Scientist: The target is a YdhK family protein from Bacilli, possibly just one domain of it. The binder is a nanobody, and both chains are numbered sequentially, without antibody numbering.

Target: INEIEGNRKEYKKGDKVTLNADHMAGMKNSPATIVEIQKGPAYMVNYQPTNGGKQVTNHKWVAEDEIEKR

Starting nanobody: QVQLQESGGGLVQAGGSLRLSCAASGQTSSIIYVGWFRQAPGKEREFVALINWKKGKPYYADSVQGRFTISRDNAETTVYLQMNSLKPEDTAVYYCAAMAVSSSDGNRASEYWGQGTQVTVSS

A model of the two together, with the target as the first chain:
Amino acid sequence: INEIEGNRKEYKKGDKVTLNADHMAGMKNSPATIVEIQKGPAYMVNYQPTNGGKQVTNHKWVAEDEIEKR
Amino acid sequence: QVQLQESGGGLVQAGGSLRLSCAASGQTSSIIYVGWFRQAPGKEREFVALINWKKGKPYYADSVQGRFTISRDNAETTVYLQMNSLKPEDTAVYYCAAMAVSSSDGNRASEYWGQGTQVTVSS
Repeated sequence: INEIEGNRKEYKKGDKVTLNADHMAGMKNSPATIVEIQKGPAYMVNYQPTNGGKQVTNHKWVAEDEIEKR
Repeated sequence: QVQLQESGGGLVQAGGSLRLSCAASGQTSSIIYVGWFRQAPGKEREFVALINWKKGKPYYADSVQGRFTISRDNAETTVYLQMNSLKPEDTAVYYCAAMAVSSSDGNRASEYWGQGTQVTVSS
């Protein structure tokens, strides 16, 4: 496969990830868990905001390139 | 608040093309993502395509990659789904959905849905 290796990530329900998107206050660099598995690049997540806010549950959506394994 | 209105559904022969439109109104500056989902009778609603509102980056389900294109018209706050090489299995009600920052709690997002538009692909 000639695709850049970093673009071949598939995440599963329950995977622990770090969010690198800033859609919401406190989202960037937050620890998160994959809640919903899609055939494709969009995920629902639970995450703990870095600004001390309450855990956000069932946030729709983050894209595959906005998350990293932790 | 964000309101969404789909249009462009209809009957088309297999191999044909159709373009769906989703007009967004209200507090559209708060939108993070807009996407398309579909639901065939007796099946769960499934993801089709998503576009990052500000960055314009598109994402697709594997089943439509290469055949469907999602895009945004900046001037009119409208999102399109261009559907090419349609197959009978693409038959479904197509829903436009938006995820936007909540006006009542800026630490949460709210989801908004259109009423759906029927796409029927005959063989």

Where is the site?

Colleague: Mostly on target loops, around H23 and M24, K39 to P41, and V56 to E66. All structures and effects here are predicted and may not reflect real binding.

Scientist: The first step changes the binder's N to S at position 52, in CDR2, and A to P at position 109, in CDR3. N52 grazes target E66, and A109 packs on target M24. Is predicted binding retained, improved or reduced?

Colleague: Reduced, so the starting design remains the parent, our best so far. No reliable pose emerges, and neither mutation can be blamed alone.

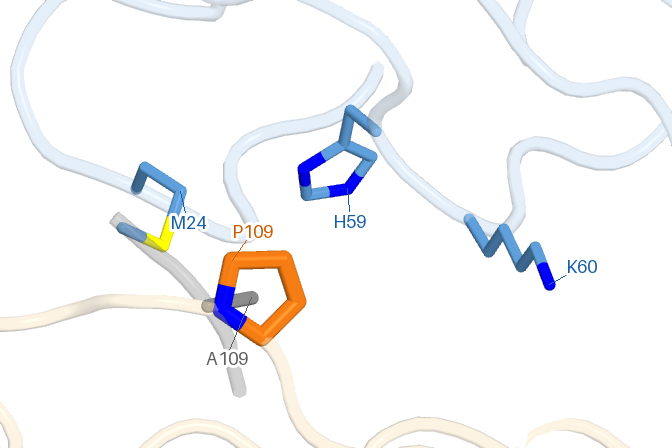
A to P at position 109 near M24, H59 and K60, with the old side chain gray, the new orange and target residues blue. Here and below, any dashes link polar atoms that lie close in one sampled model; only those that persist from model to model count as bonds in the text.

Scientist: Take Y to T at position 33, in CDR1, and E to I at position 111, in CDR3. Y33 contacts target H23 and hydrogen-bonds to E66; E111 salt-bridges target K60. Weaker or stronger?

Colleague: Stronger in the prediction, and this becomes the parent. T33 only brushes H23, while I111 packs on K60 and W61. The pose shifts, adding framework contacts with target Q38 and K39 but losing binder K57's salt bridge to D65. Hydrophobic packing and a better overall fit may outweigh the lost polar bonds.

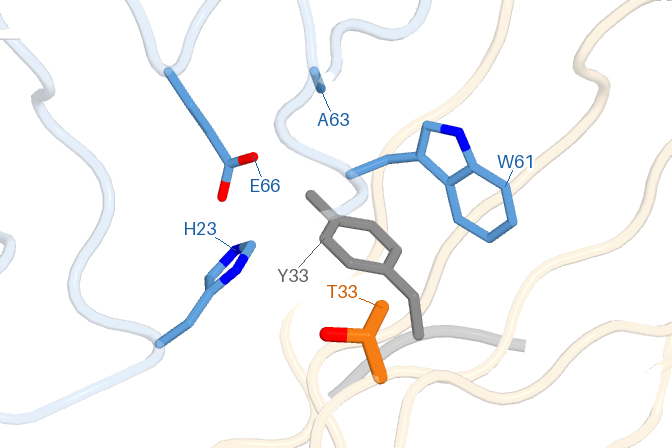
Y to T at position 33, with target H23, W61 and E66.

Scientist: What about M to V at position 99? This CDR3 methionine lies against target K60 and W61. How does the favourability of binding change?

Colleague: It is predicted to fall. V99 keeps both neighbours, but binder W113 loses contact with W61. A short, branched side chain may fill this space less well.

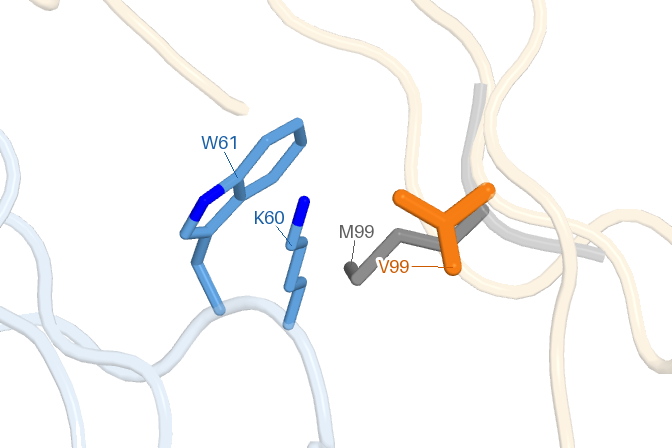
M to V at position 99, with target K60 and W61.

Scientist: In CDR3, take G to W at position 106 and N to S at position 107. They lightly touch target M24 and V56, respectively. Enhancing, neutral or detrimental?

Colleague: About neutral for predicted affinity, so the parent stays. W106 packs on M24 and A25, S107 has no lasting contact, and binder M99 and I111 come off W61. Gains and losses may cancel.

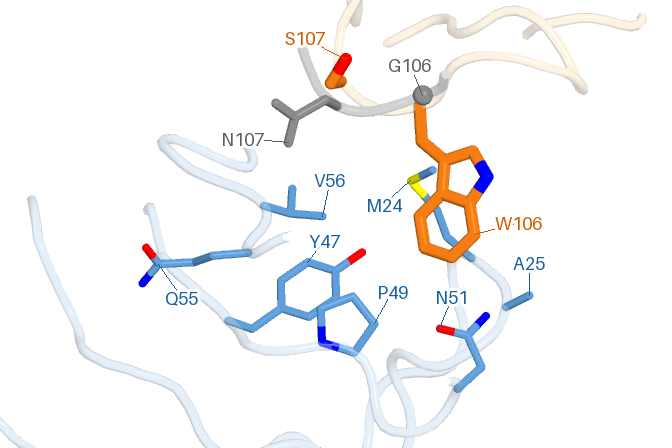
G to W at position 106 and N to S at position 107, near target M24, A25 and V56.

Scientist: In CDR2, take L to K at position 50 and N to S at position 52. L50 skims target W61 and A63; N52 skims D22 and H23. Does this match, exceed or trail the parent?

Colleague: Its modelled binding exceeds the parent's, so both mutations carry forward. K50 hydrogen-bonds to the W61 backbone and salt-bridges E66, while S52 makes no consistent contact. Binder R108 also gains a bond to the target's T57 backbone. Lysine plausibly suits this acidic patch, though the mutations come together.

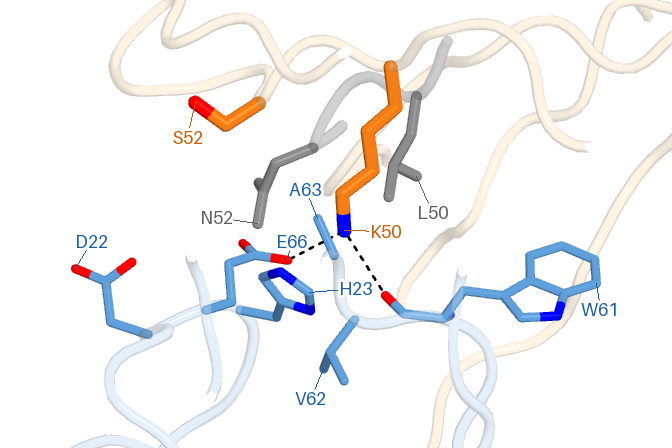
L to K at position 50 and N to S at position 52, near target H23, W61 and E66.

Scientist: Try A to P at position 109 alone, where alanine now grazes target M24 and H59. Weaker or stronger?

Colleague: Much weaker, by prediction. Proline keeps those light contacts, but neighbouring R108 loses its bond to T57. The rigid ring probably constrains the loop unfavourably.

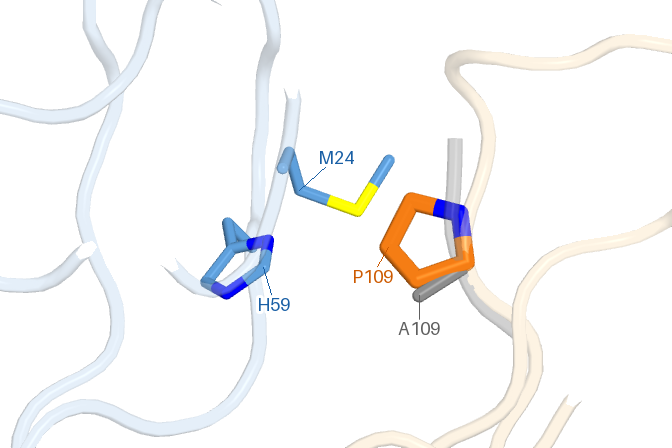
A to P at position 109, with target M24 and H59.

Scientist: Take Y to V at position 59, in CDR2, and R to W at position 108. Y59 packs on target A63, D65 and E66, hydrogen-bonding to E66; R108 bonds to T57. What happens to favourability?

Colleague: The computed value drops sharply, with no dependable pose. Both mutations remove hydrogen-bonding groups, so either could be responsible.

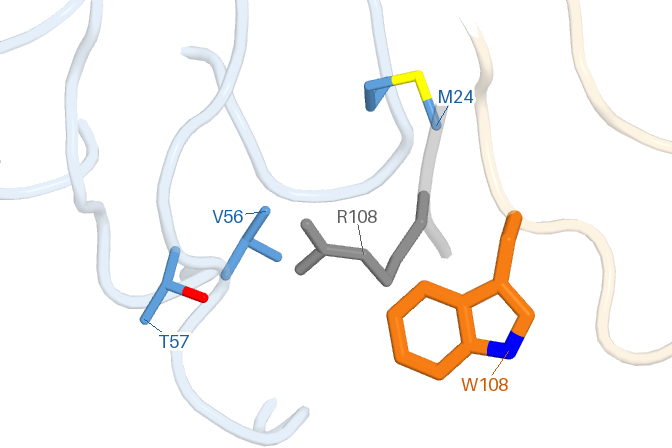
R to W at position 108, overlaid on the parent's pose near target V56 and T57.

Scientist: How would you classify A to S at position 109 with I to W at position 111? A109 brushes target M24 and H59; I111 rests on K60 and W61.

Colleague: Strongly detrimental to predicted affinity, and the pose is uncertain. Tryptophan may be too bulky there, but serine's effect is not separated out.

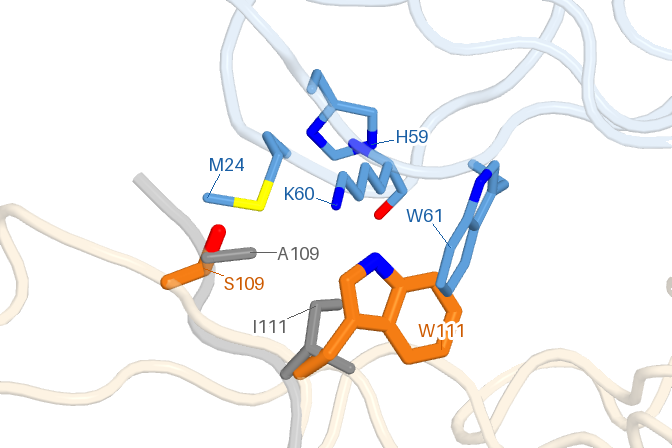
A to S at position 109 and I to W at position 111, overlaid on the parent's pose near target H59, K60 and W61.

Scientist: Consider T to G at position 33 and N to Y at position 107. T33 grazes target H23; N107 grazes M24, Y47 and V56. Does binding hold, improve or fall short?

Colleague: It is expected to fall far short. G33 has no stable contact, and Y107 reaches A25 and G53. Binder K55 loses its salt bridge to D22, and E44 its contact with K39, suggesting a disturbed fit.

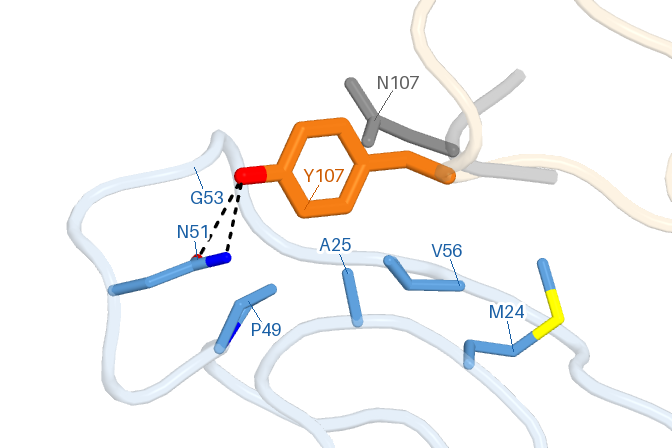
N to Y at position 107, with target A25, G53 and V56.

Scientist: And N to R at position 107 with R to Y at position 108, replacing those light contacts and the T57 bond? Weaker or stronger?

Colleague: Far weaker in the model, with no convincing pose. Losing R108's bond could explain it, as could added bulk at 107.

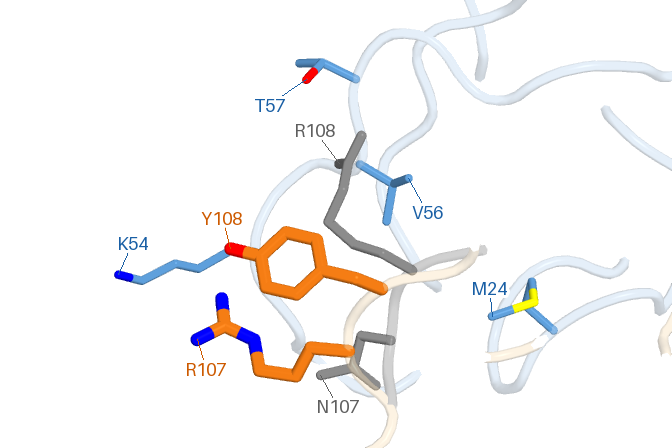
N to R at position 107 and R to Y at position 108, overlaid on the parent's pose near target V56 and T57.

Scientist: What does N to Y at position 107 do to favourability by itself, given asparagine's slight contacts?

Colleague: Predicted favourability falls steeply. Yet tyrosine packs on target A25, P49, N51, G53 and V56, and hydrogen-bonds to N51. The contacts do not explain this loss: touching more target is not necessarily better.

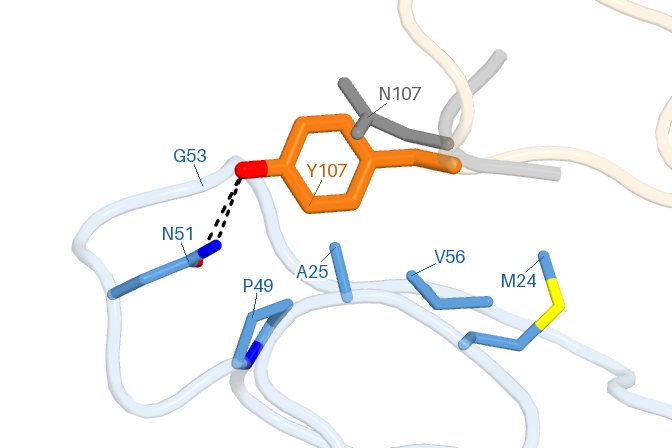
N to Y at position 107, with target A25, P49, N51 and G53.

Scientist: Classify K to N at position 50 with G to W at position 106. K50 holds target W61 and E66; G106 skims M24.

Colleague: Highly detrimental to modelled binding, without a trustworthy pose. W106 appears in an earlier neutral pair, so I suspect the shorter, uncharged N50.

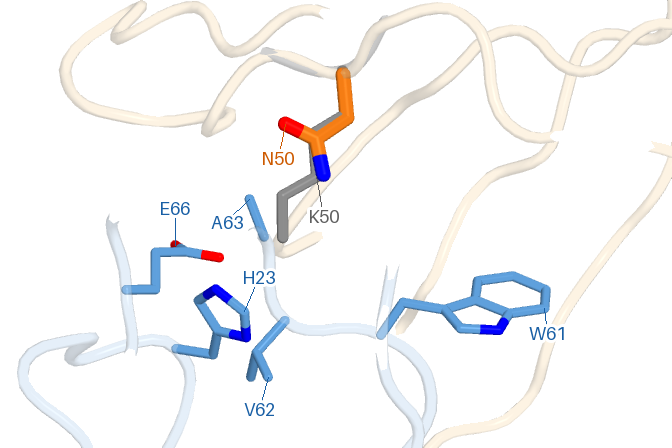
K to N at position 50, overlaid on the parent's pose near target W61 and E66.

Scientist: Does G to S at position 106, replacing that glycine beside target M24, match, beat or trail the parent?

Colleague: It beats it in predicted binding and becomes the parent. Serine also just skims M24, so contacts offer no explanation. It might steady the loop by being less flexible than glycine.

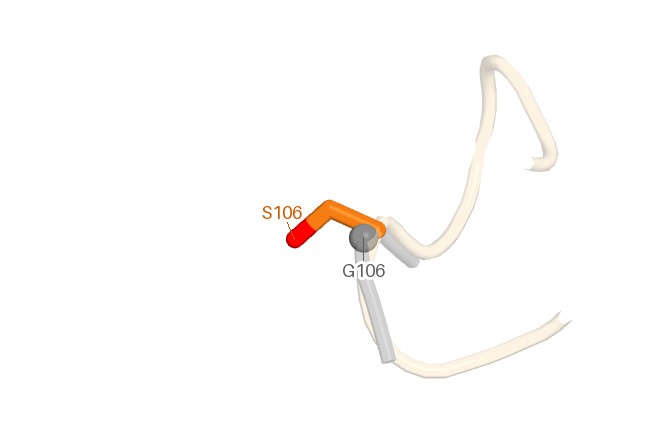
G to S at position 106, with no target residue close enough to draw.

Scientist: Weaker or stronger with R to G at position 108, the residue bonded to target T57?

Colleague: Predicted to be much weaker. Glycine merely brushes M24, and the bond is gone. This single mutation suggests arginine anchors CDR3, although glycine's flexibility could also hurt.

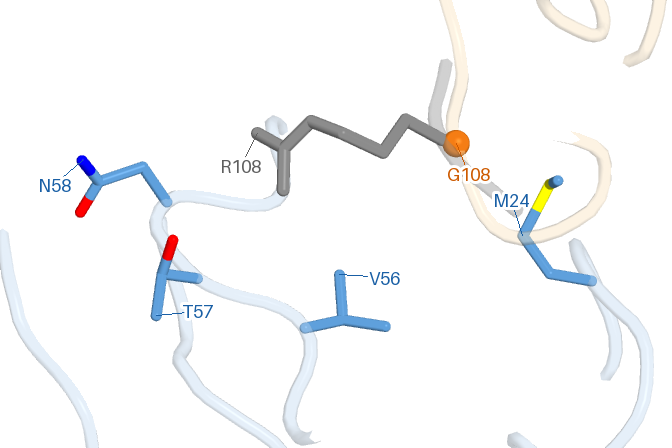
R to G at position 108, with target M24 and T57.

Scientist: On this parent, how does A to P at position 109 affect favourability? Alanine still grazes target M24 and H59.

Colleague: It goes down greatly in the prediction. Proline packs on M24, but R108 again loses T57, which supports the idea of a distorted loop.

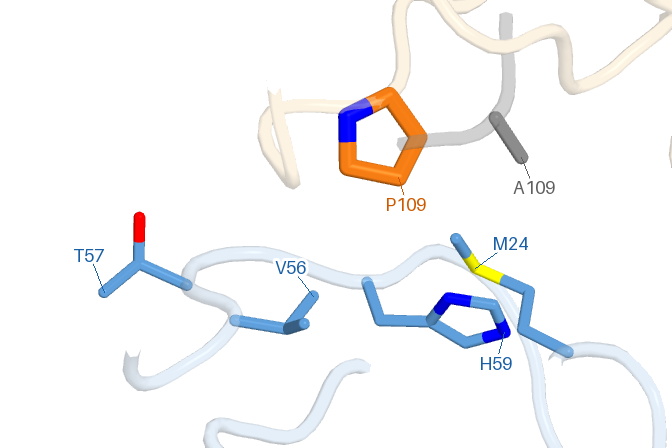
A to P at position 109, with target M24, T57 and H59.

Scientist: Classify K to L at position 50, restoring leucine where lysine bonds to target W61 and E66.

Colleague: Detrimental to expected affinity. Leucine only grazes W61, A63 and E66 and can form neither bond. That supports a contribution from lysine itself to the earlier gain.

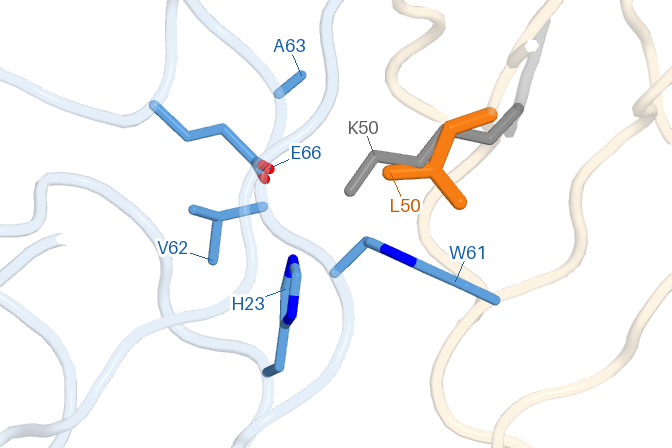
K to L at position 50, with target W61, A63 and E66.

Scientist: Take V to D at position 101, a CDR3 residue without consistent target contact. Is binding retained, improved or reduced?

Colleague: Greatly reduced, as computed. Aspartate brushes target M24, and R108's bond to T57 disappears. The new charge may unsettle the loop or draw the arginine away.

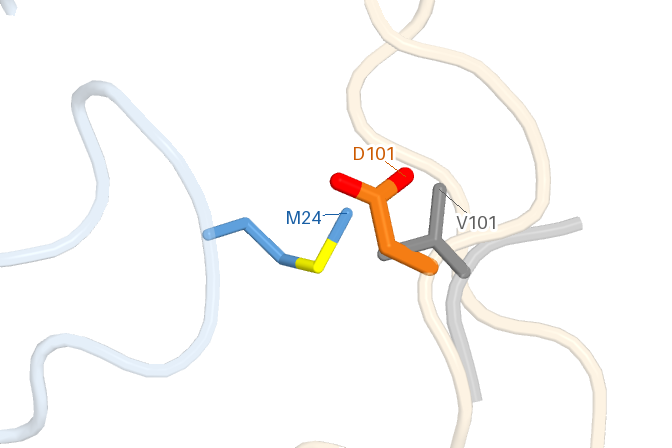
V to D at position 101, with target M24.

Scientist: Which design is best overall?

Colleague: The one carrying T33, K50, S52, S106 and I111. Its predicted binding is far better than the starting design's, and its modelled interface is confident.

Final nanobody: QVQLQESGGGLVQAGGSLRLSCAASGQTSSIITVGWFRQAPGKEREFVAKISWKKGKPYYADSVQGRFTISRDNAETTVYLQMNSLKPEDTAVYYCAAMAVSSSDSNRASIYWGQGTQVTVSS

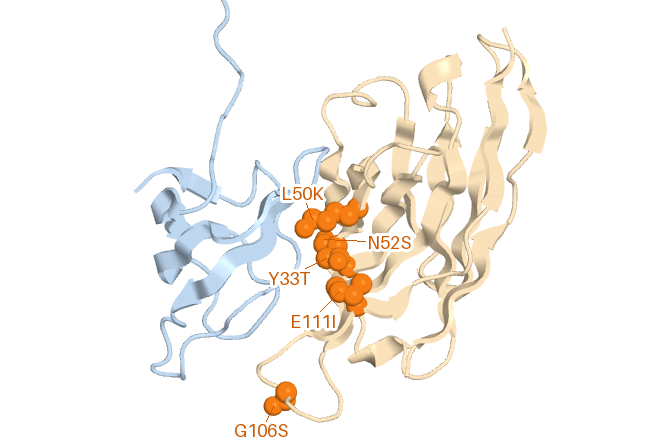
The final complex, with the target pale blue, the binder pale orange and mutated side chains as orange spheres.

Scientist: So what does this target want from a binder?

Colleague: The predictions favor lysine at binder position 50, reaching target E66 and the W61 backbone, and arginine at 108, bonding to the T57 backbone. Target W61 is covered by binder F37, I111 and W113, while binder I32 and the long, flexible M99 meet H23. The binder's Y59 lies along target A63, D65 and E66, and its K55 pairs with D22. Framework residues 44 to 47 engage target Q38 and K39, though no step mutates them.

In CDR3, the predictions favor serine over glycine at 106. They argue against valine at 99, aspartate at 101, tyrosine at 107, glycine at 108 and proline at 109. Above all, avoid mutations that cost the bonds made by K50 or R108, even when they add packing elsewhere.